# Side-chain changes in a minibinder against a trypsin-like peptidase

The target was a trypsin-like peptidase domain-containing protein from Gammaproteobacteria, possibly a single domain of the full protein.

Target sequence: MSQVDQLELYLSSVPLVQIGANSLPSGHASGCLVDYGGKRLLLTVAHATGDNQRWALQVRFDQTLKRTQLVGLGIMNFLASGTLDASHLKRIDFSYVQVPSSTVAFRQEIEIPSNVIKTERTIKVHTPTFEESPDSADLYGFCGMVLPAQEEHFGASYVSGEFRIYENLTFLHRIDDKLVFKLPSDHPGHDQFEGCSGAPILNGAGIPIALVVGGCQETDEIYGLSLATYKVAIDIDVGLV

Starting binder, 67 residues: GSYDLPLVLFQVDGDGWIRIRAVADSKEESKAALELIRKSLKNADEFKLLEVRKLKNGSYEAIAETA

This is the structural model for those sequences.
Amino acid sequence: MSQVDQLELYLSSVPLVQIGANSLPSGHASGCLVDYGGKRLLLTVAHATGDNQRWALQVRFDQTLKRTQLVGLGIMNFLASGTLDASHLKRIDFSYVQVPSSTVAFRQEIEIPSNVIKTERTIKVHTPTFEESPDSADLYGFCGMVLPAQEEHFGASYVSGEFRIYENLTFLHRIDDKLVFKLPSDHPGHDQFEGCSGAPILNGAGIPIALVVGGCQETDEIYGLSLATYKVAIDIDVGLV
Amino acid sequence: GSYDLPLVLFQVDGDGWIRIRAVADSKEESKAALELIRKSLKNADEFKLLEVRKLKNGSYEAIAETA
Repeated sequence: MSQVDQLELYLSSVPLVQIGANSLPSGHASGCLVDYGGKRLLLTVAHATGDNQRWALQVRFDQTLKRTQLVGLGIMNFLASGTLDASHLKRIDFSYVQVPSSTVAFRQEIEIPSNVIKTERTIKVHTPTFEESPDSADLYGFCGMVLPAQEEHFGASYVSGEFRIYENLTFLHRIDDKLVFKLPSDHPGHDQFEGCSGAPILNGAGIPIALVVGGCQETDEIYGLSLATYKVAIDIDVGLV
Repeated sequence: GSYDLPLVLFQVDGDGWIRIRAVADSKEESKAALELIRKSLKNADEFKLLEVRKLKNGSYEAIAETA
């Protein structure tokens, strides 16, 4: 039974922002950067990004330009499955996009109001095989942003918020393409998980096996979209099949 | 890994659908799944069937794009 350390969880997810009609940030989500099949992919969840809106990866606050560097997400991929009757084709809560192989993002600690960057760490680009199964003997974790806020100072605009580490989750069971995890009794709370949607859930080896899609407060459960379930879709898109 | 068929992939650039890819156990099923999704779109008439191909795993993929 193992748990990756808190720093690895902290660096496991990338911030996504929705670009509004006036080119200002208007929404938040999380994603997972992976290298797979010779491509770099950004994985996220469809209910967060939607299918006809503009989203960007928030790379870093650039102290020289006093601006947040954003990389617009290109052509997004979405999935549906079911029977051939249109009433039985259901949208899958998974979306992804190929990004340039040089794409990275950062966790920064910025002093306010001076906007001096105190720390900057590279967020991990994961290398999953999409073949990992959940193990009830393992411990899981993720890092999510709670209480997200948009801040503006001297013409600079960036997203801030409290990053919380959720660790010591245990796998309970699976419902369709969702994996159900139990939060420990001493978890830090989940009043607002809007920024956590799309964050990777890591197993004890530090491998993303699911993306956060929601939870249940009454039962202290977190639901994750199983990445292994949609390996075939990614394999088709990157040319492995 | 296992997956439910048919599986439909949509590529979107933020302004509308660009490509539909439908995967199924037969050519006929892949084309039928593609047609079901195409008909549900506002710009259905803009899509052109480009090809139907056999994947390495034995499934079939039908592909349509906007012009």

The site included the target's strand from N77 to G82, the neighbouring stretch from L84 to R91, and a helical surface around A233, I236 and D237. The binder's first strand paired with the target strand through backbone hydrogen bonds, and its helix lay against target L84 and L89.

All structures and binding outcomes here came from computational prediction, and none was measured in an assay. Each design was built from, and compared with, the best one up to that point, called the working design.

## Design 1: L9Y, G14I, L36I

Binder L9, on the first strand, lay against target L79 and A233. Loop residue G14 grazed target N52 and Q53, and helix residue L36 touched target L89.

The model marked this combination as probably a worse binder, and it was dropped. Y9 met target L79 and D237, I14 reached R54, and I36 moved to L84. The tyrosine hydroxyl may have fitted poorly, but its effect could not be separated from the other changes.

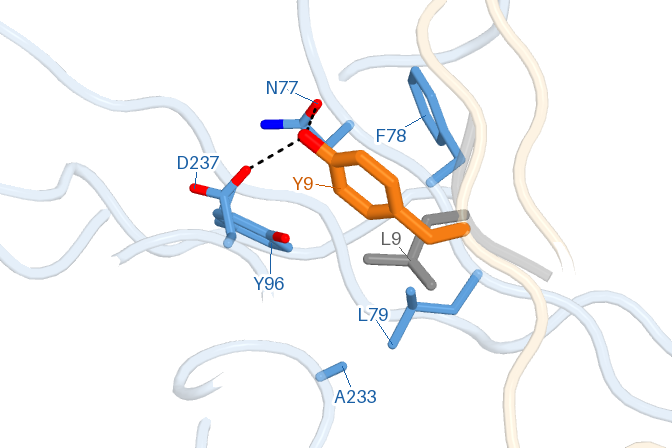
L9Y near target L79, A233 and D237, with the old side chain gray, the new one orange and target residues blue. Only one of the repeated predictions is pictured each time, with dashes for its possible hydrogen bonds; only those that persist from model to model count as bonds in the text.

## Design 2: L9F

The leucine between target L79 and A233 became phenylalanine.

The predicted outcome was a gain, and this became the working design. F9 kept both partners and added target Y96 and I236. The larger ring probably filled more of the mostly nonpolar space between the target's strand and helix.

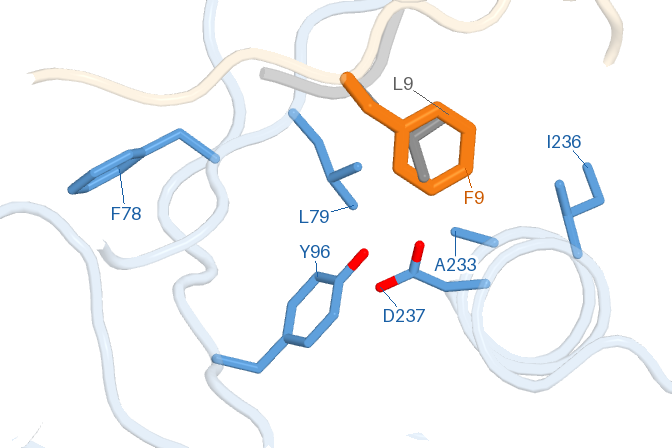
L9F among target L79, Y96, A233 and I236.

## Design 3: V23L

Binder V23, on the second strand, rested on target I236.

Predicted affinity fell sharply, and valine stayed. L23 still touched I236, while binder P6 lost a backbone hydrogen bond to target S81. The contacts hardly explained so large a drop. Leucine is longer and less strand-favoring than valine, so it may have disturbed the sheet's fit.

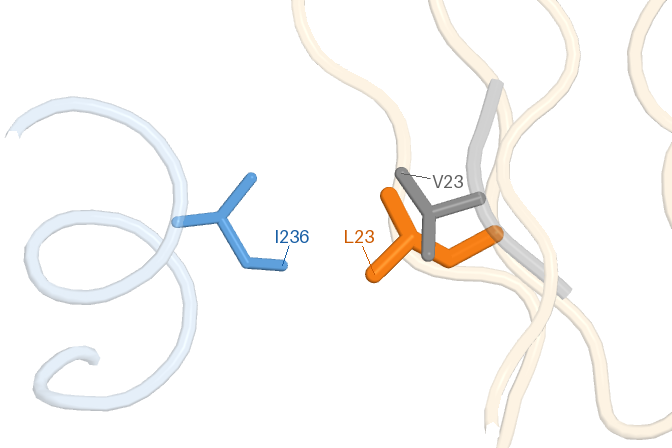
V23L beside target I236.

## Design 4: I37M

Binder I37, in the helix, contacted target A80 and L89.

The modelled interaction was essentially unaffected, and the change was not kept. M37 held L89 but lost A80, while binder V8 picked up L89. Either greasy side chain appeared adequate here.

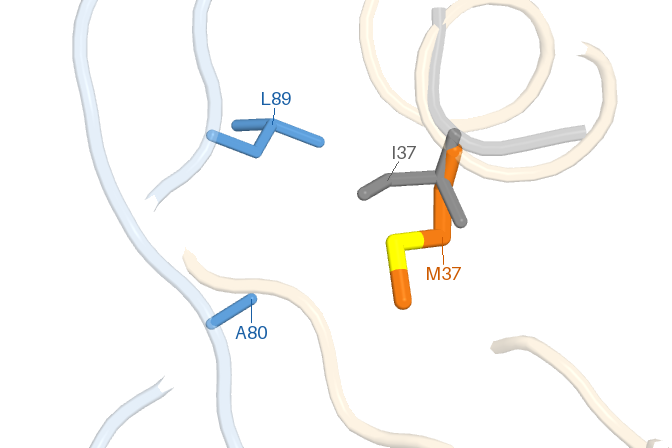
I37M with target A80 and L89.

## Design 5: K56D

Binder loop residue K56 lay on target V241 and hydrogen-bonded to the backbone of G239.

This was probably a neutral change by the model's estimate, so lysine remained. D56 had no lasting target contact, but binder D13 gained target I75 and binder G14 made a backbone hydrogen bond with Q53. The lysine's contacts seemed dispensable, or were offset by these gains.

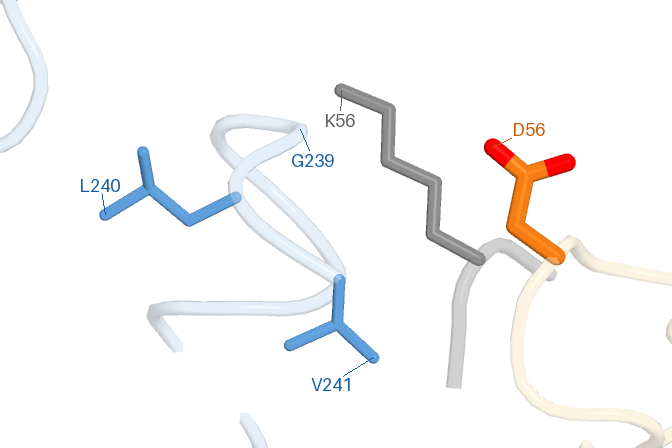
K56D near target G239, L240 and V241.

## Design 6: D13E

Binder D13, late in the first strand, had no persistent partner on the target.

The computed result was a wash, and the working design stood. The longer E13 reached target I75, while binder K56 lost its bond to G239. Extra reach with the same charge evidently offered little.

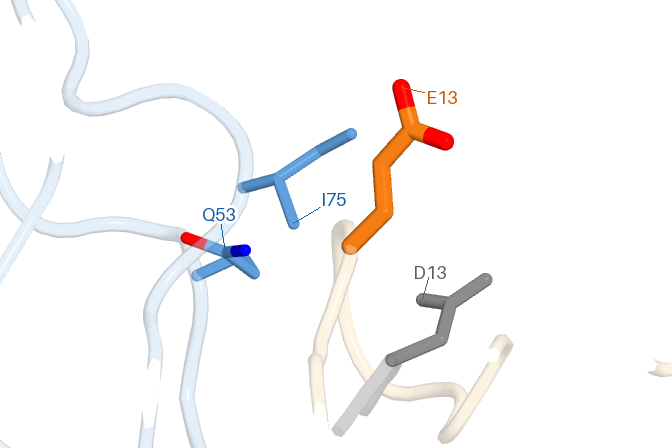
D13E near target Q53 and I75.

## Design 7: L7V, F10Y, Q11Y

All three positions lay on the binder's first strand. L7 touched target A233. F10 paired with the backbone of target F78 and lay against F78, L79, A80 and R91. Q11 touched target I75 and N77, hydrogen-bonding to the latter.

Predicted affinity dropped steeply, and the design was discarded. The model could not place the binder reliably, so no new contacts could be read. Altering so much of the pairing strand may have undermined docking, though no single change could be blamed.

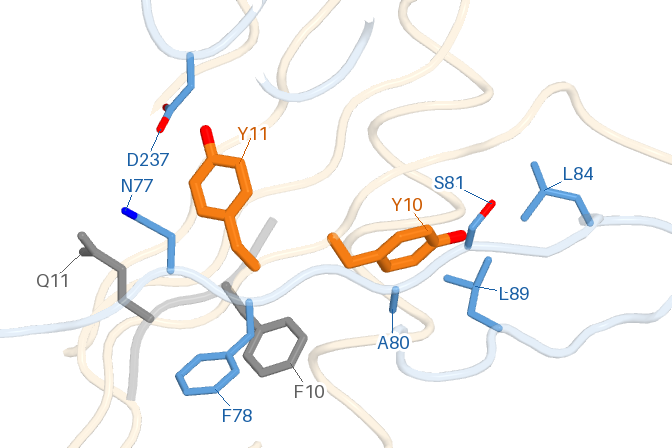
F10Y and Q11Y overlaid on the earlier design's pose, near target N77, F78 and A80.

## Design 8: G1N, Y3L, V8Q

At the binder's N terminus, G1 brushed target R174, and Y3 contacted target S81, I92, T229 and Y230. V8 paired with the backbone of target A80.

The modelled interaction suffered, and none of the changes was retained. The binder shifted: N1 grazed target D85, and L3 moved to L84, forming a backbone hydrogen bond there. Q8 preserved the pairing with A80. Losing the tyrosine's broad contact was one plausible cause.

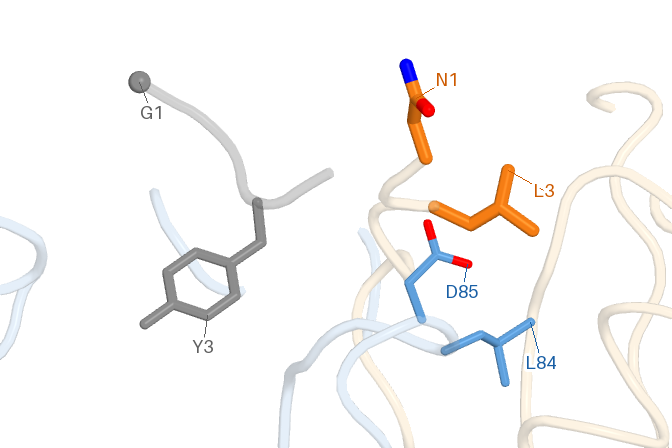
Y3L and G1N near target L84 and D85, with the old binder overlaid on the new pose.

## Design 9: I18T, I37M, F47I

Binder I18, on the second strand, touched target I75, and I37 touched target A80 and L89. F47, on the third strand, had no steady target contact.

The prediction pointed to a better binder, and all three changes entered the working design. M37 kept both partners, while T18 and I47 made no lasting contact with the target. The contacts did not explain the gain. Since I37M alone had been neutral, the other changes or the combination may have acted through the binder's own fold.

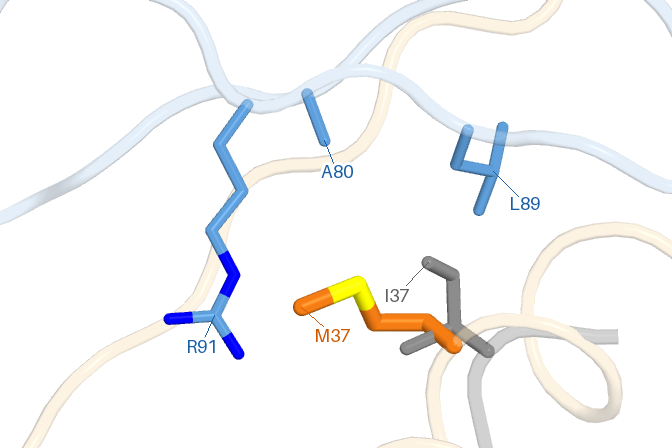
I37M near target A80, L89 and R91.

## Design 10: F10L, A33W, L36M

Binder F10 lay against target F78, L79 and R91. In the helix, A33 skimmed target L84 and L89, and L36 contacted S87, H88 and L89.

Against the working design, the predicted outcome was a wash, and the changes were left out. L10 retained only the backbone bond to F78. W33 reached target G82, A86 and L89, and M36 kept the leucine's partners. New helix packing may have compensated for packing lost on the strand.

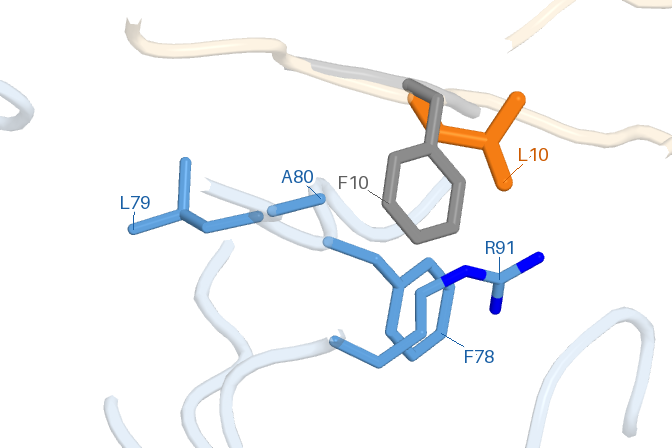
F10L near target F78, L79, A80 and R91.

## Design 11: F9P, V12F, A32G

Binder F9 sat among target L79, Y96, A233 and I236. V12 touched target D51 and F78 and made a backbone hydrogen bond with Q53. A32 rested on target L84.

Computed affinity decreased greatly, and the design was set aside. No dependable binding pose emerged. Proline lacks an amide hydrogen and distorts strands, while glycine destabilizes helices, so either could have contributed, as could the bulk of F12.

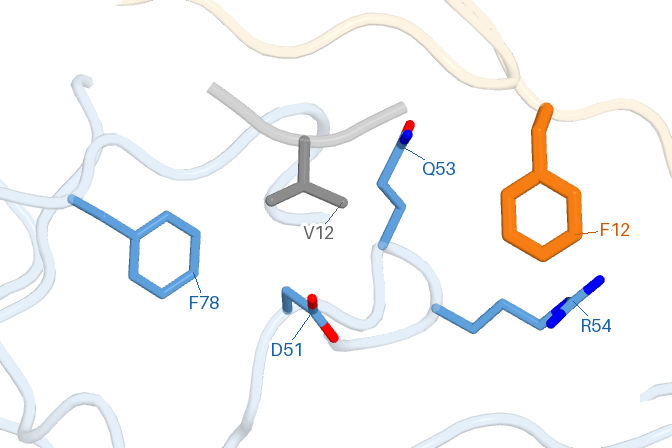
V12F overlaid on the earlier design's pose, near target D51, Q53, R54 and F78.

## Design 12: L36I

Binder L36 lay along target S87, H88 and L89.

The predicted interaction was about the same, so leucine stayed. I36 touched the same residues, suggesting that this surface accepted either branching pattern.

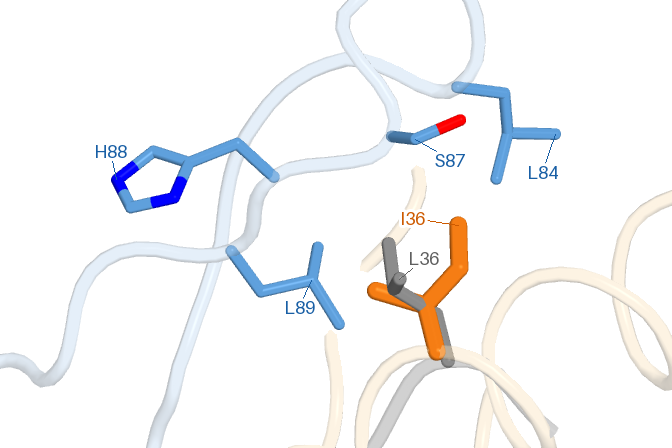
L36I beside target L84, S87, H88 and L89.

## Design 13: P6Y, V8W, K56F

Binder P6 contacted target G82 and L84. V8 paired with target A80 and touched A80 and L89, while K56 engaged target G239 and V241.

The model indicated a much worse binder, which was not carried forward. The pose shifted, putting Y6 on target A233 and W8 among N77, L79, Y96, A233 and D237, with a hydrogen bond to Y96. F56 stayed on V241. Binder F9 lost L79 and A233, so the new bulk had probably pushed the strand out of its original alignment.

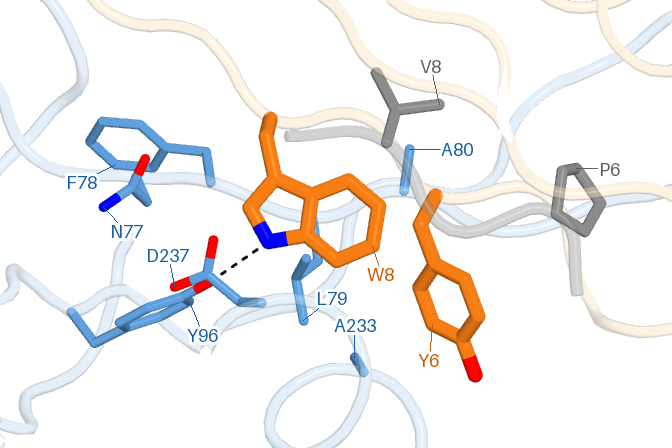
V8W and P6Y near target L79, Y96 and A233, with the old binder overlaid on the new pose.

## Design 14: P6L, Q11F, E29Y

Binder P6 touched target G82 and L84, Q11 touched I75 and hydrogen-bonded to N77, and helix residue E29 leaned on L84.

The predicted outcome was a large loss, and the working design was unchanged. L6 and Y29 both met target L84, and L6 bonded to the backbone of G82. F11 touched I75 and N77 without the hydrogen bond. That missing bond, or crowding around L84, may have contributed.

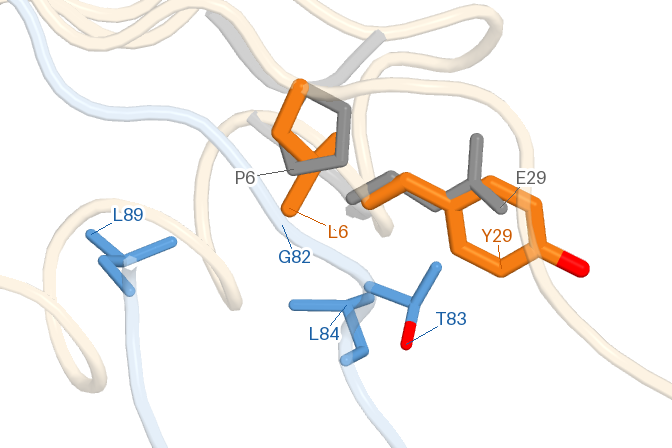
P6L and E29Y near target G82, T83 and L84.

## Design 15: Q11F

This design isolated the change at binder Q11, the partner of target I75 and N77.

Modelled affinity decreased, and glutamine was retained. F11 touched only I75, and neighbouring binder V12 lost target D51 and F78. A ring unable to replace the amide's hydrogen bonding probably loosened this end of the strand. The drop was smaller than in design 14, implicating the other changes there too.

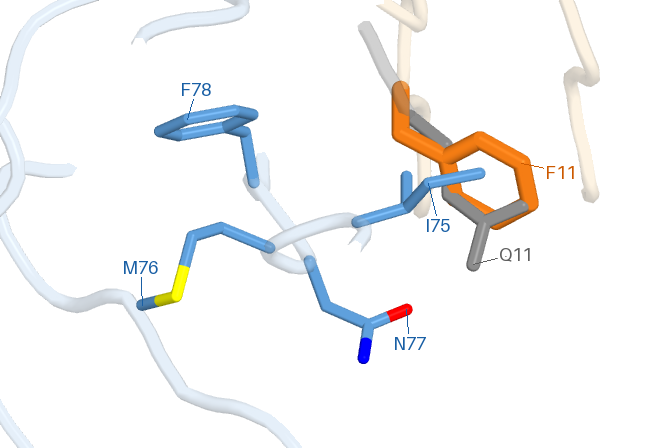
Q11F near target I75, M76, N77 and F78.

## Design 16: F9M

Binder F9 contacted target L79, Y96, A233 and I236.

The computed interaction was largely unaffected, and phenylalanine stayed. M9 lost Y96 but kept the rest, including I236, which the original leucine had not reached. A long, flexible nonpolar chain apparently could stand in for the ring.

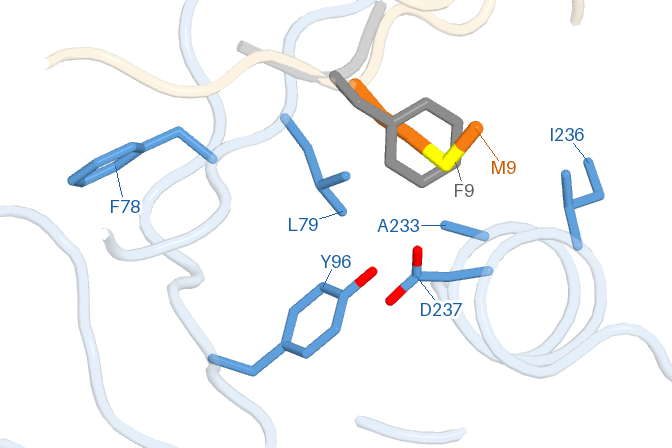
F9M among target L79, Y96, A233 and I236.

## Design 17: F9N, E29L, L36M

Binder F9 occupied the space by target L79 and Y96, E29 touched target L84, and L36 lay along S87 to L89.

The set was predicted to be roughly neutral and was not adopted. N9 touched target N77 and L79 and hydrogen-bonded to Y96. L29 had no steady contact, and M36 kept the leucine's partners. The new polar bond may have offset lost packing, although the accompanying changes left that uncertain.

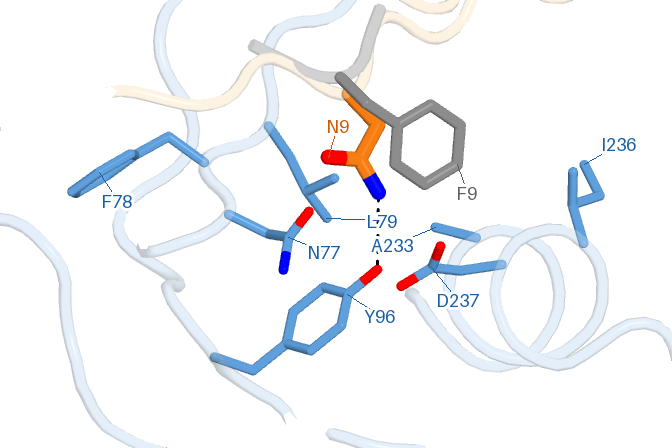
F9N near target N77, L79 and Y96.

## Design 18: G14V, L36I, K48R

Binder G14 only brushed target D51, L36 contacted target S87, H88 and L89, and third-strand K48 had no stable target partner.

The predicted outcome was a gain, and all three changes were kept. V14 lay against target Q53 and R54, I36 added L84, and R48 made no steady contact. Binder D13 formed a salt bridge with R54, and binder Q11 switched its hydrogen bond from N77 to the backbone of I75.

With L36I neutral alone, closer engagement around R54 was a plausible explanation. However, I14 had also reached R54 in the weaker-ranked design 1, so that contact did not guarantee a gain.

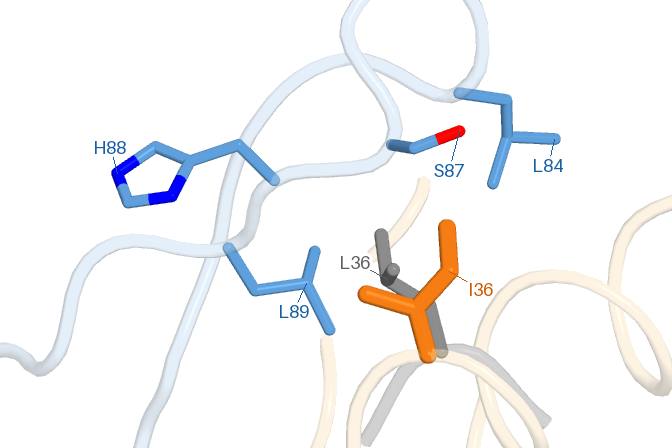
L36I against target L84, S87, H88 and L89.

## The final design

Design 18 was the best overall, carrying L9F, G14V, I18T, L36I, I37M, F47I and K48R. It was predicted to bind far better than the starting binder, with a confidently modelled interface.

Final sequence: GSYDLPLVFFQVDVDGWTRIRAVADSKEESKAALEIMRKSLKNADEIRLLEVRKLKNGSYEAIAETA

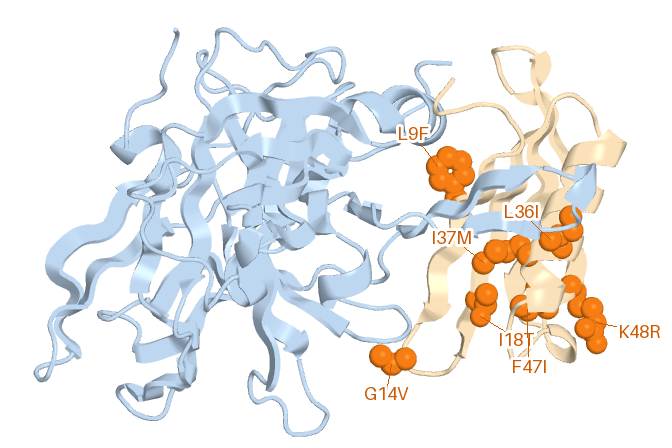
The final complex, with the target pale blue, the binder pale orange and side chains differing from the start as orange spheres.

## What this target wants

The predictions favored an intact binder strand paired with the target, with binder V8 and F10 bonded to the backbones of target A80 and F78. Position 9 did well with phenylalanine or methionine reaching target L79, A233 and I236. Asparagine bonded to Y96 was also tolerated in one combination. At position 11, hydrogen-bonding glutamine was preferred to phenylalanine, and at position 23, valine was strongly preferred to leucine against target I236.

On the helix, medium-sized nonpolar side chains at binder positions 36 and 37 suited the target surface around L89, with latitude in their shape. Binder V14 and D13 beside target R54 were favored as part of a combination, whereas the lysine at 56 appeared optional.

Beyond V23L and Q11F, the predictions argued against combinations that put bulky residues at binder positions 6 and 8, tyrosines at 10 and 11, or proline in the pairing strand alongside glycine in the helix. Those warnings applied to groups of changes, whose individual effects remained unresolved.